Mutational analysis of a minibinder against Aeropyrum 5'-deoxynucleotidase

An isoleucine at the end of a helix marks the binding site on Aeropyrum 5'-deoxynucleotidase, where a hydrophobic patch meets a loop with accessible backbone groups. All structures and binding outcomes described here are computed predictions, not measurements.

Target sequence: MKSLGEVLEALSSLSRTGWMLRGVPHQLAETVAEHLFASAVIAGEIAWRARSSGLQASPEKAVAIALYHDMAESVIGDISKRAGLSRAKREAEARAFASLPLSEGVKNLFREFEEASSPEARIARVAELLATLWRSCVYVRLGFGVEDIGRGSLEEALALAREWGLEEHAQGVARLLGVEGCLEG

Starting 69-residue binder: MKLLEKINDNIEIYEGKDGYYYLRVKLKKGTYEIKIASKYAEEFFTEEGFKNLLKEYEEIGEYIVEQDK

Predicted complex (target, then binder):
Amino acid sequence: MKSLGEVLEALSSLSRTGWMLRGVPHQLAETVAEHLFASAVIAGEIAWRARSSGLQASPEKAVAIALYHDMAESVIGDISKRAGLSRAKREAEARAFASLPLSEGVKNLFREFEEASSPEARIARVAELLATLWRSCVYVRLGFGVEDIGRGSLEEALALAREWGLEEHAQGVARLLGVEGCLEG
Amino acid sequence: MKLLEKINDNIEIYEGKDGYYYLRVKLKKGTYEIKIASKYAEEFFTEEGFKNLLKEYEEIGEYIVEQDK
Repeated sequence: MKSLGEVLEALSSLSRTGWMLRGVPHQLAETVAEHLFASAVIAGEIAWRARSSGLQASPEKAVAIALYHDMAESVIGDISKRAGLSRAKREAEARAFASLPLSEGVKNLFREFEEASSPEARIARVAELLATLWRSCVYVRLGFGVEDIGRGSLEEALALAREWGLEEHAQGVARLLGVEGCLEG
Repeated sequence: MKLLEKINDNIEIYEGKDGYYYLRVKLKKGTYEIKIASKYAEEFFTEEGFKNLLKEYEEIGEYIVEQDK
């Protein structure tokens, strides 16, 4: 059993494995907490743009969904999406999230994220991919060869955004992230 | 701290006092300890899934050793 304080400490010290597996040094590797922060900021910006264009979505809720979406990693760690691991991660993540010392409202937001069942959850799903795109660009500018991760994340984000009617807003926020040029290598 | 697995002379997996498993990487310039997951993570994974989690961290450790050369 973990306290909320222990959850926060773990998220702040767990590094994203996808970067380390590509040679990013541990000291530079994005933590889960940093990924959640970037995801939440980006989700808010997409949601405000979508709302201004008439989409019924709560920016506050989109931010919250994005902020909480990976908190089960405080227990199970971060597993890359490499071959064959995605199903094991999803099953472990759902059980672990249910065990967290968090309000039921937070656990409902996690379920929305997993199911992509609300406009806000769909925004959060696009946002976390754009967060990965942005982080890849940070690393590309530092000389790490992760352009393919950034391109893949952008392609997936735009595919989901097209499916969910968010493409204009996702593209606008991608331009705000200042990632132009870094993926052309 | 309890040794869980010794991968080689440079790379070990330990259970820390905080109840987390850590990758320990011993280099000439110093030792890195990288948090993997809570020891309770095993309850949520299949046996194969948990072994794959540990295997990814062993690969990270090998990368760190190679970068030190």

This isoleucine, target Ile76, touches binder Ala37, Phe44 and Phe45, while the binder's second helix lies against target Thr17, Leu21, Ile79 and Ser80. Each variant carries mutations in the template, meaning the best binder so far, initially the starting design.

(1) With p.Ser38Leu, p.Ala41Trp and p.Phe45Leu, predicted affinity is much lower. Binder Leu38 keeps the backbone hydrogen bond to target Val75, but the bulky Trp41 in the first helix finds no stable partner. In the following loop, binder Leu45 retains target Ile79 and loses Ile76 and Ala92. Thinner hydrophobic packing and a poor fit at position 41 are both plausible causes.

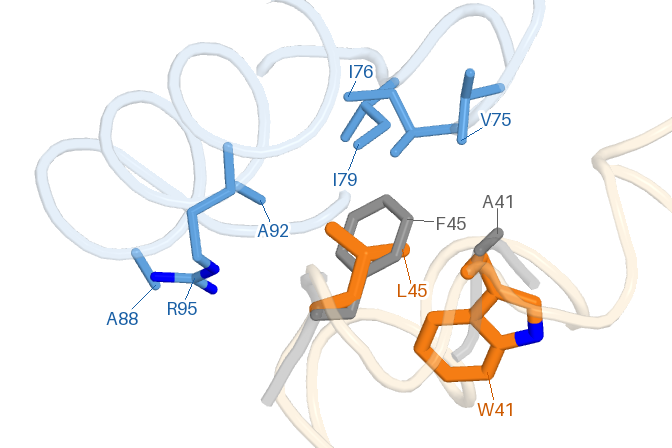
Mutations p.Phe45Leu and p.Ala41Trp near target Ile76, Ile79 and Ala92, with old side chains gray, new ones orange and target residues blue. In every panel, a dashed line is a polar contact in that particular model; a bond that most other predictions lack is treated as absent in the text.

(2) Combining p.Lys35Tyr, p.Phe45Trp, p.Leu53Lys and p.Glu56His lowers predicted affinity. Binder Trp45 and Lys53 gain hydrogen bonds to the target backbone at Ile76 and Asp78, respectively. However, binder Tyr35 loses the hydrogen bond to target Ser13, and binder His56 loses those to target Ser80. These polar losses may outweigh the gains.

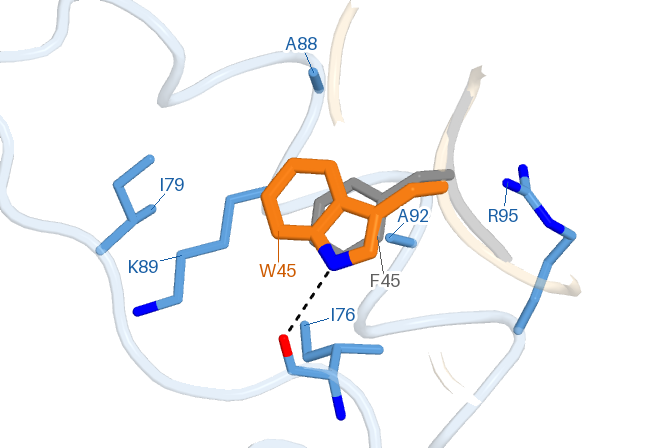
Mutation p.Phe45Trp with target Ile76, Ile79, Ala88, Lys89 and Ala92.

(3) Predicted affinity is much lower for p.Ala41Ser, p.Phe44Ile and p.Glu59Asn. Binder Ile44 no longer reaches target Val75 or Ser99, and binder Asn59 gives up a salt bridge to target Arg82 and contact with Leu21. Binder Ser41 brings a polar side chain against the hydrophobic target Ile76. The effects cannot be separated here.

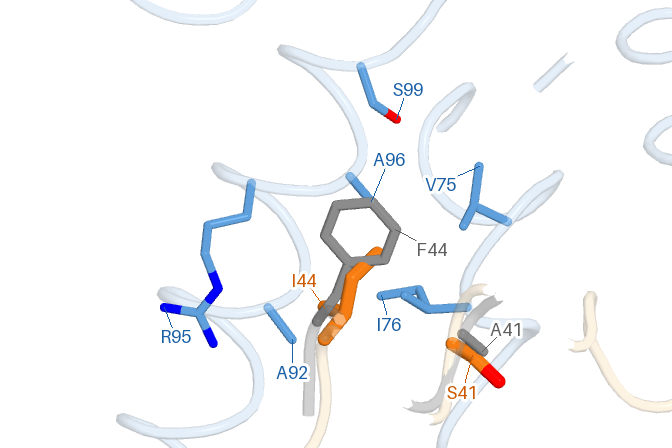
Mutations p.Phe44Ile and p.Ala41Ser beside target Val75, Ile76 and Arg95.

(4) The second-helix mutations p.Leu53Trp, p.Glu56Tyr and p.Ile60Val give higher predicted affinity, and this variant becomes the template. Binder Trp53 stays against target Ile79 and adds a hydrogen bond to the Ile76 backbone. Binder Tyr56 keeps the bond to the target Ser80 backbone, adds one to Thr17, and lies against Thr17, Leu21 and Ile79. The smaller binder Val60 touches only target Leu21. Aromatic rings bearing a polar group appear to suit this mixed surface, although no mutation is isolated.

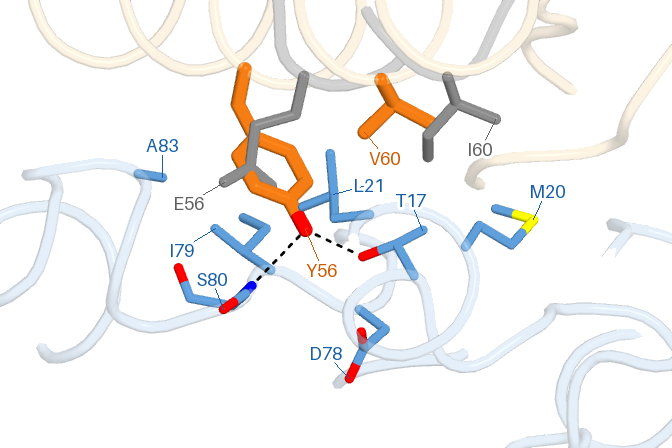
Mutations p.Glu56Tyr and p.Ile60Val with target Thr17, Leu21, Ile79 and Ser80.

(5) Alone, p.Tyr32Phe leaves predicted affinity about the same, and the template is retained. Either ring, on the binder's fourth strand, rests against target His26, so the hydroxyl seems dispensable. Binder Gln67 loses contact with target Gly23 at no evident cost.

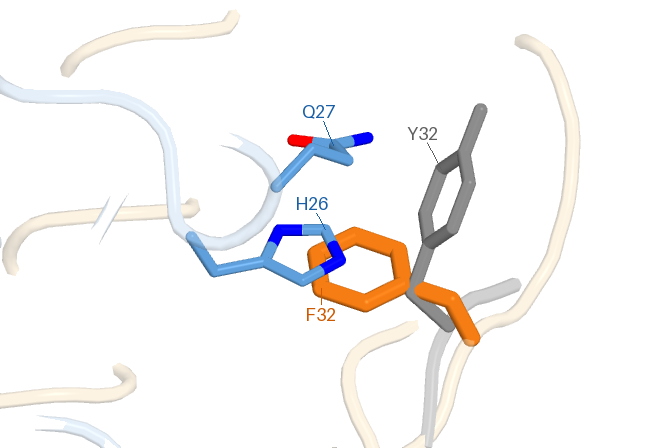
Mutation p.Tyr32Phe beside target His26 and Gln27.

(6) The variant carrying p.Tyr40Phe, p.Phe44Leu, p.Gly49Ser and p.Gln67Ile has much lower predicted affinity. It cannot be placed reliably on the target, so no new contacts explain the result. Of the replaced binder residues, Phe44 has the broadest footprint in the template, including target Val75, Ala92 and Arg95, but that does not establish it as the cause.

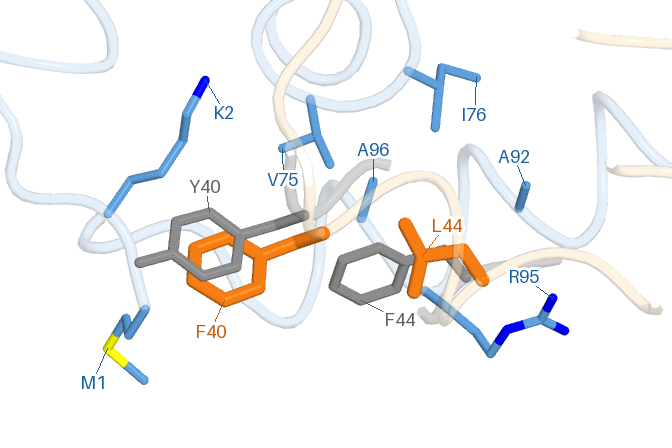
Mutations p.Phe44Leu and p.Tyr40Phe with target Met1, Val75 and Arg95.

(7) Predicted affinity is lower with p.Gly49Val alone. Binder Gly49, in the second helix, only grazes target Leu85 and Ala88. Valine makes contact with target Ala88, but binder Phe44 loses target Ala92. The branched side chain may wedge the surfaces apart, so that a new contact disturbs an existing one.

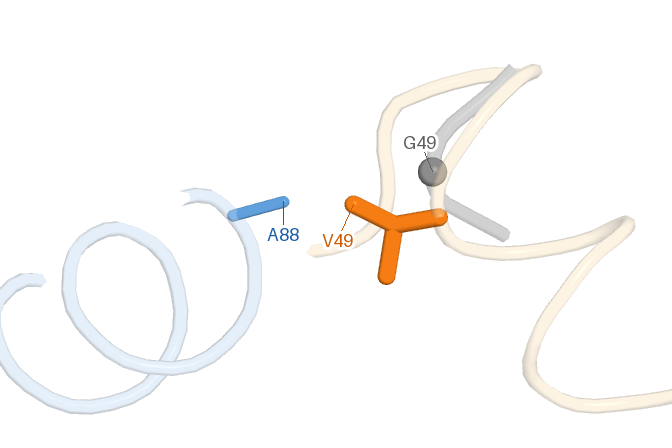
Mutation p.Gly49Val next to target Ala88.

(8) Together, p.Lys35Gln, p.Ala37Trp, p.Ala41Trp and p.Phe44Glu make predicted affinity much lower, and no dependable binding geometry emerges. In the template, both alanines sit against target Ile76, where tryptophans probably lack room. The variant also puts a charge at a position facing mostly nonpolar groups, and removes the lysine that bonds to target Ser13.

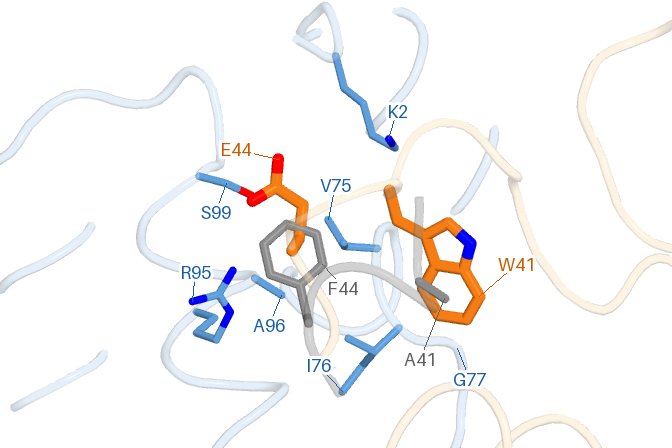
Mutations p.Phe44Glu and p.Ala41Trp near target Val75, Ile76 and Ala96.

(9) For p.Tyr20Asn, p.Ser38Val and p.Tyr57Ser, predicted affinity is much lower. In the template, these binder positions respectively touch target Ala10, pair with the target Val75 backbone and bond to the target Asp78 backbone. Removing both rings could weaken the interface or the binder's fold, but the modelled complex is too uncertain to tell.

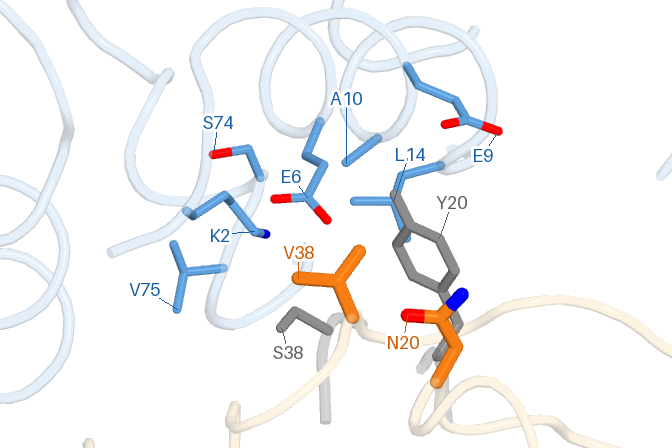
Mutations p.Ser38Val and p.Tyr20Asn with target Ala10, Ser74 and Val75.

(10) The aromatic exchanges p.Phe44Tyr, p.Phe45Tyr and p.Tyr56Phe result in lower predicted affinity. Packing is largely preserved, and binder Tyr44 gains a hydrogen bond to target Ser99. Binder Phe56, however, cannot bond to target Thr17 or Ser80. Its missing hydroxyl may be responsible, as may the cost of burying new hydroxyls at binder positions 44 and 45.

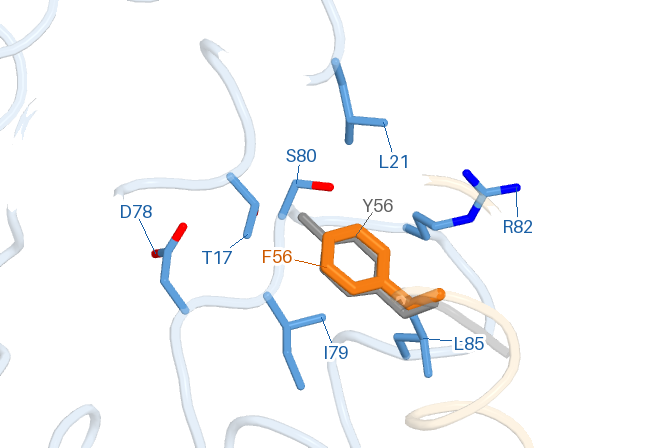
Mutation p.Tyr56Phe among target Thr17, Leu21, Ile79 and Ser80.

(11) Much lower predicted affinity follows from p.Ala41Gln, p.Tyr56Phe, p.Tyr57Leu and p.Val60Ala. The binder's placement is unresolved. The mutations remove the tyrosines that bond to target Thr17, Asp78 and Ser80, shorten a side chain facing target Leu21, and enlarge one beside target Ile76. Any of these could contribute.

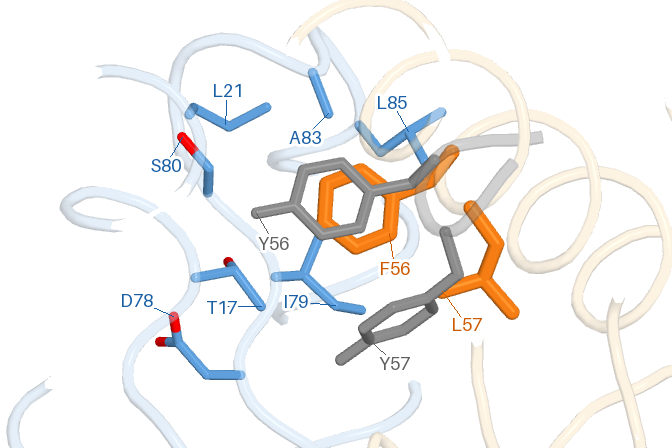
Mutations p.Tyr56Phe and p.Tyr57Leu with target Thr17, Asp78 and Ser80.

(12) With p.Tyr32Asp alone, predicted affinity is higher, and the mutation enters the template. Where tyrosine simply leans on target His26, aspartate forms hydrogen bonds with target His26 and Gln27. A compact acceptor probably suits this polar edge better than a ring does. Elsewhere, binder Tyr56 gains contact with target Leu85.

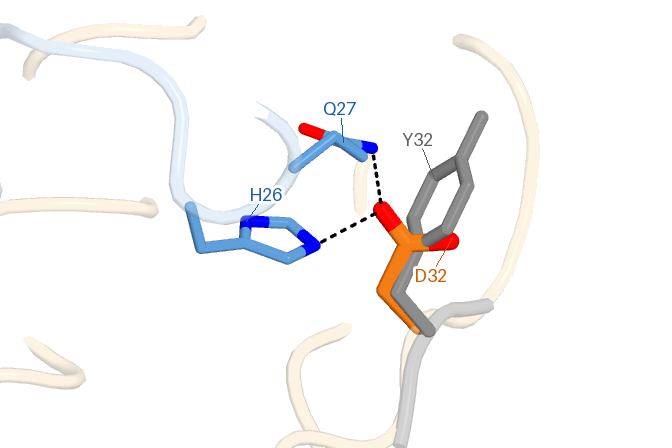
Mutation p.Tyr32Asp beside target His26 and Gln27.

(13) Predicted affinity is essentially unchanged by p.Tyr40Glu, p.Phe44Val, p.Glu59Lys and p.Tyr63Ala, which are not carried forward. Binder Val44 keeps target Ala92, Arg95 and Ala96 but loses Val75 and Ser99. Binder Lys59 lacks the salt bridge to target Arg82, and binder Ala63 touches only target Leu21. A new salt bridge from binder Lys35 to target Glu9 may compensate. In this combination, position 44 does without a ring.

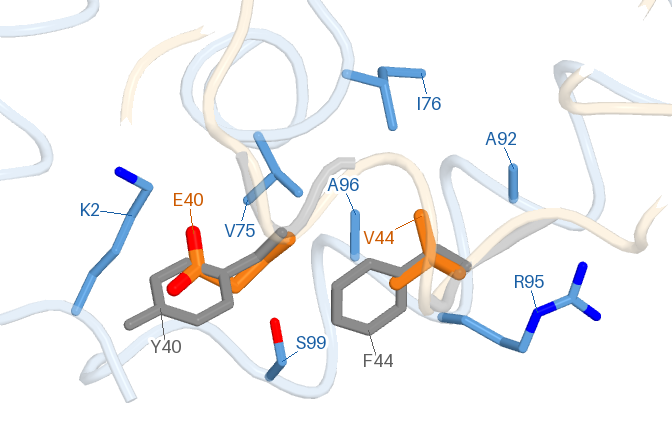
Mutations p.Phe44Val and p.Tyr40Glu near target Lys2, Val75 and Arg95.

(14) Introducing p.Ile36Trp, p.Asn52Gln and p.Tyr56Trp gives lower predicted affinity. Binder Trp36 and Gln52 gain contact with target Thr17 and Leu85, respectively. Binder Trp56, though, loses the hydrogen bonds to target Thr17 and Ser80 and the contact with Ile79. This suggests that a larger ring is no substitute for a well-placed hydroxyl.

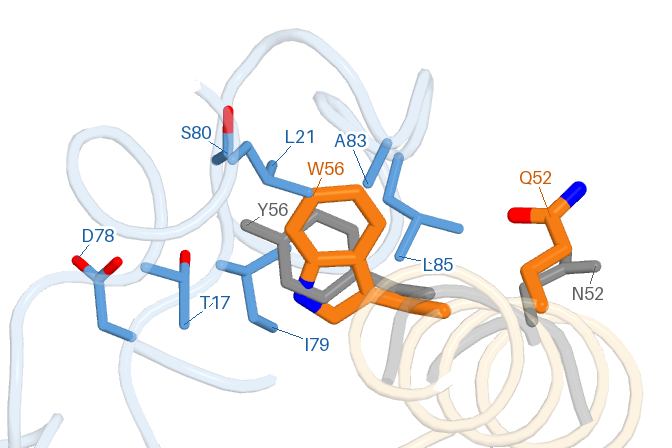
Mutations p.Tyr56Trp and p.Asn52Gln with target Thr17, Ser80 and Leu85.

(15) The set p.Tyr20Phe, p.Asn52Glu, p.Glu59Lys and p.Tyr63Ala has higher predicted affinity and becomes the template. Binder Phe20, on the third strand, touches target Met1 as well as Ala10, and binder Glu52 settles against target Leu85. As in variant 13, the salt bridge to target Arg82 disappears and binder Lys35 pairs with target Glu9, although binder Asp18 now brings a like charge near that glutamate. Since Lys59 and Ala63 bring no net gain in that variant, binder positions 20 and 52 may contribute, but its other mutations cloud the comparison.

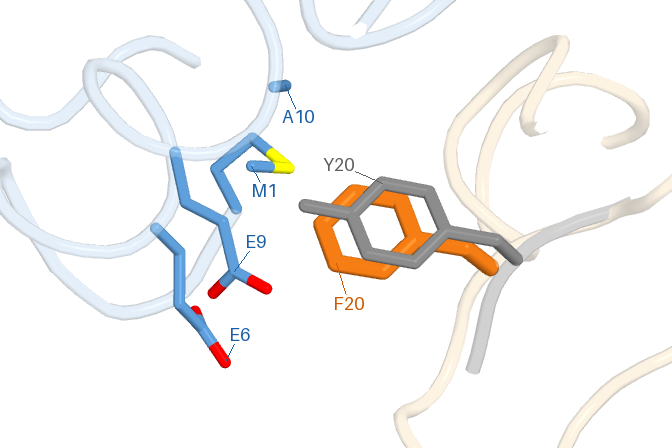
Mutation p.Tyr20Phe near target Met1, Glu9 and Ala10.

(16) Predicted affinity is lower with p.Phe20Tyr, p.Asp32Tyr, p.Ser38Asn and p.Lys59Arg. The two reversions cost binder position 20 its contact with target Met1 and position 32 its hydrogen bond to target His26. Binder Asn38 preserves backbone pairing with target Val75, while binder Arg59 stays peripheral. Variant 12 makes the loss of aspartate a likely contributor.

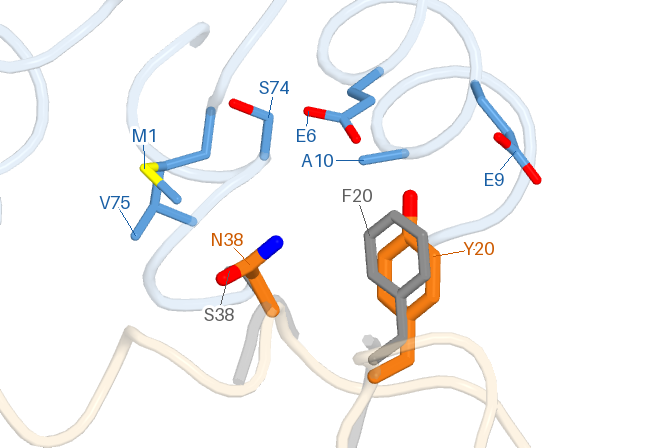
Mutations p.Phe20Tyr and p.Ser38Asn with target Met1, Ala10 and Val75.

(17) Combining p.Phe20Leu, p.Tyr40Leu, p.Gly49Ala and p.Tyr56Asp yields much lower predicted affinity. Binder Asp56 forms a salt bridge with target Lys89 but abandons the tyrosine's whole network around target Thr17 and Ser80. Binder Leu20 makes no lasting contact, and binder Lys35 loses target Ser13. The new charge pair apparently cannot offset these losses.

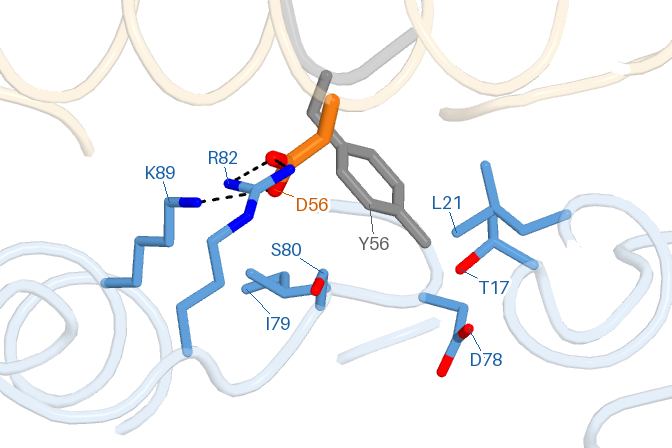
Mutation p.Tyr56Asp with target Thr17, Ser80 and Lys89.

(18) With p.Ile36Met, p.Ala41Ser and p.Phe45Leu, predicted affinity is much lower. Binder Met36 is as marginal to the interface as the isoleucine. Binder Leu45 loses target Ile76, which the polar binder Ser41 now meets, and the salt bridge from binder Lys35 to target Glu9 is lost. Poorer hydrophobic cover of target Ile76 would fit this result and variant 1.

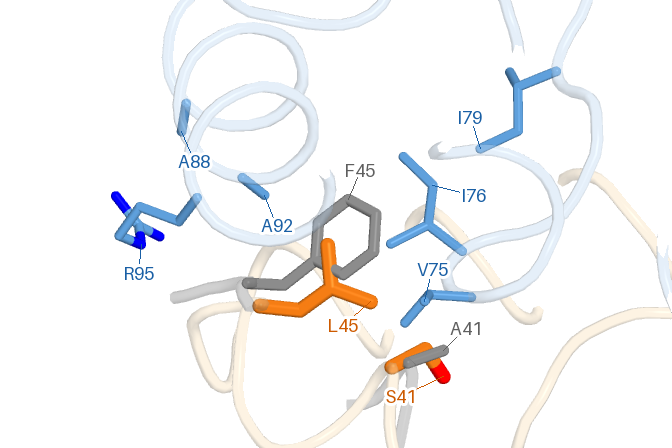
Mutations p.Phe45Leu and p.Ala41Ser beside target Val75, Ile76 and Ala92.

Variant 15 is the best design overall, with a confidently modelled interface and much higher predicted affinity than the starting binder. It carries p.Tyr20Phe, p.Tyr32Asp, p.Asn52Glu, p.Leu53Trp, p.Glu56Tyr, p.Glu59Lys, p.Ile60Val and p.Tyr63Ala.

Final sequence: MKLLEKINDNIEIYEGKDGFYYLRVKLKKGTDEIKIASKYAEEFFTEEGFKEWLKYYEKVGEAIVEQDK

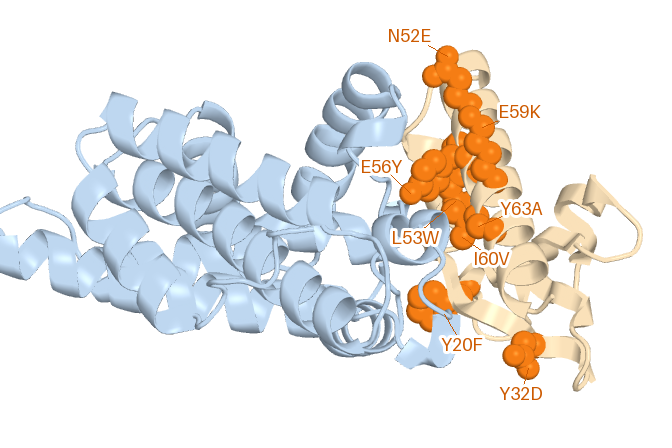
The final complex, with the target pale blue, the binder pale orange and side chains that differ from the start as orange spheres.

The predictions favor aromatic side chains that also form hydrogen bonds along the binder's second helix. Binder Tyr56 bridges target Thr17 and Ser80, while binder Trp53 and Tyr57 engage the target backbone at Ile76 and Asp78. On the fourth strand, they favor Asp32 facing target His26, the only gain traced to a single mutation. The same strand supplies Lys35 for target Glu9 and Ser13, and the Ser38 backbone for target Val75. Around target Ile76 and Ala92, the preferred binder pattern is small residues at 37 and 41, phenylalanine at 45 and a hydrophobic residue at 44. Binder Phe20 covers target Met1 and Ala10, whereas binder positions 59 and 63 tolerate some change.

The predictions argue against valine at binder position 49 and, on evidence from combined mutations only, against replacing Ala41, Phe45 or Tyr56 or removing the ring at position 20. They favor added contacts that leave the packing around target Ile76 and the hydrogen bonds to target Thr17 and Ser80 in place.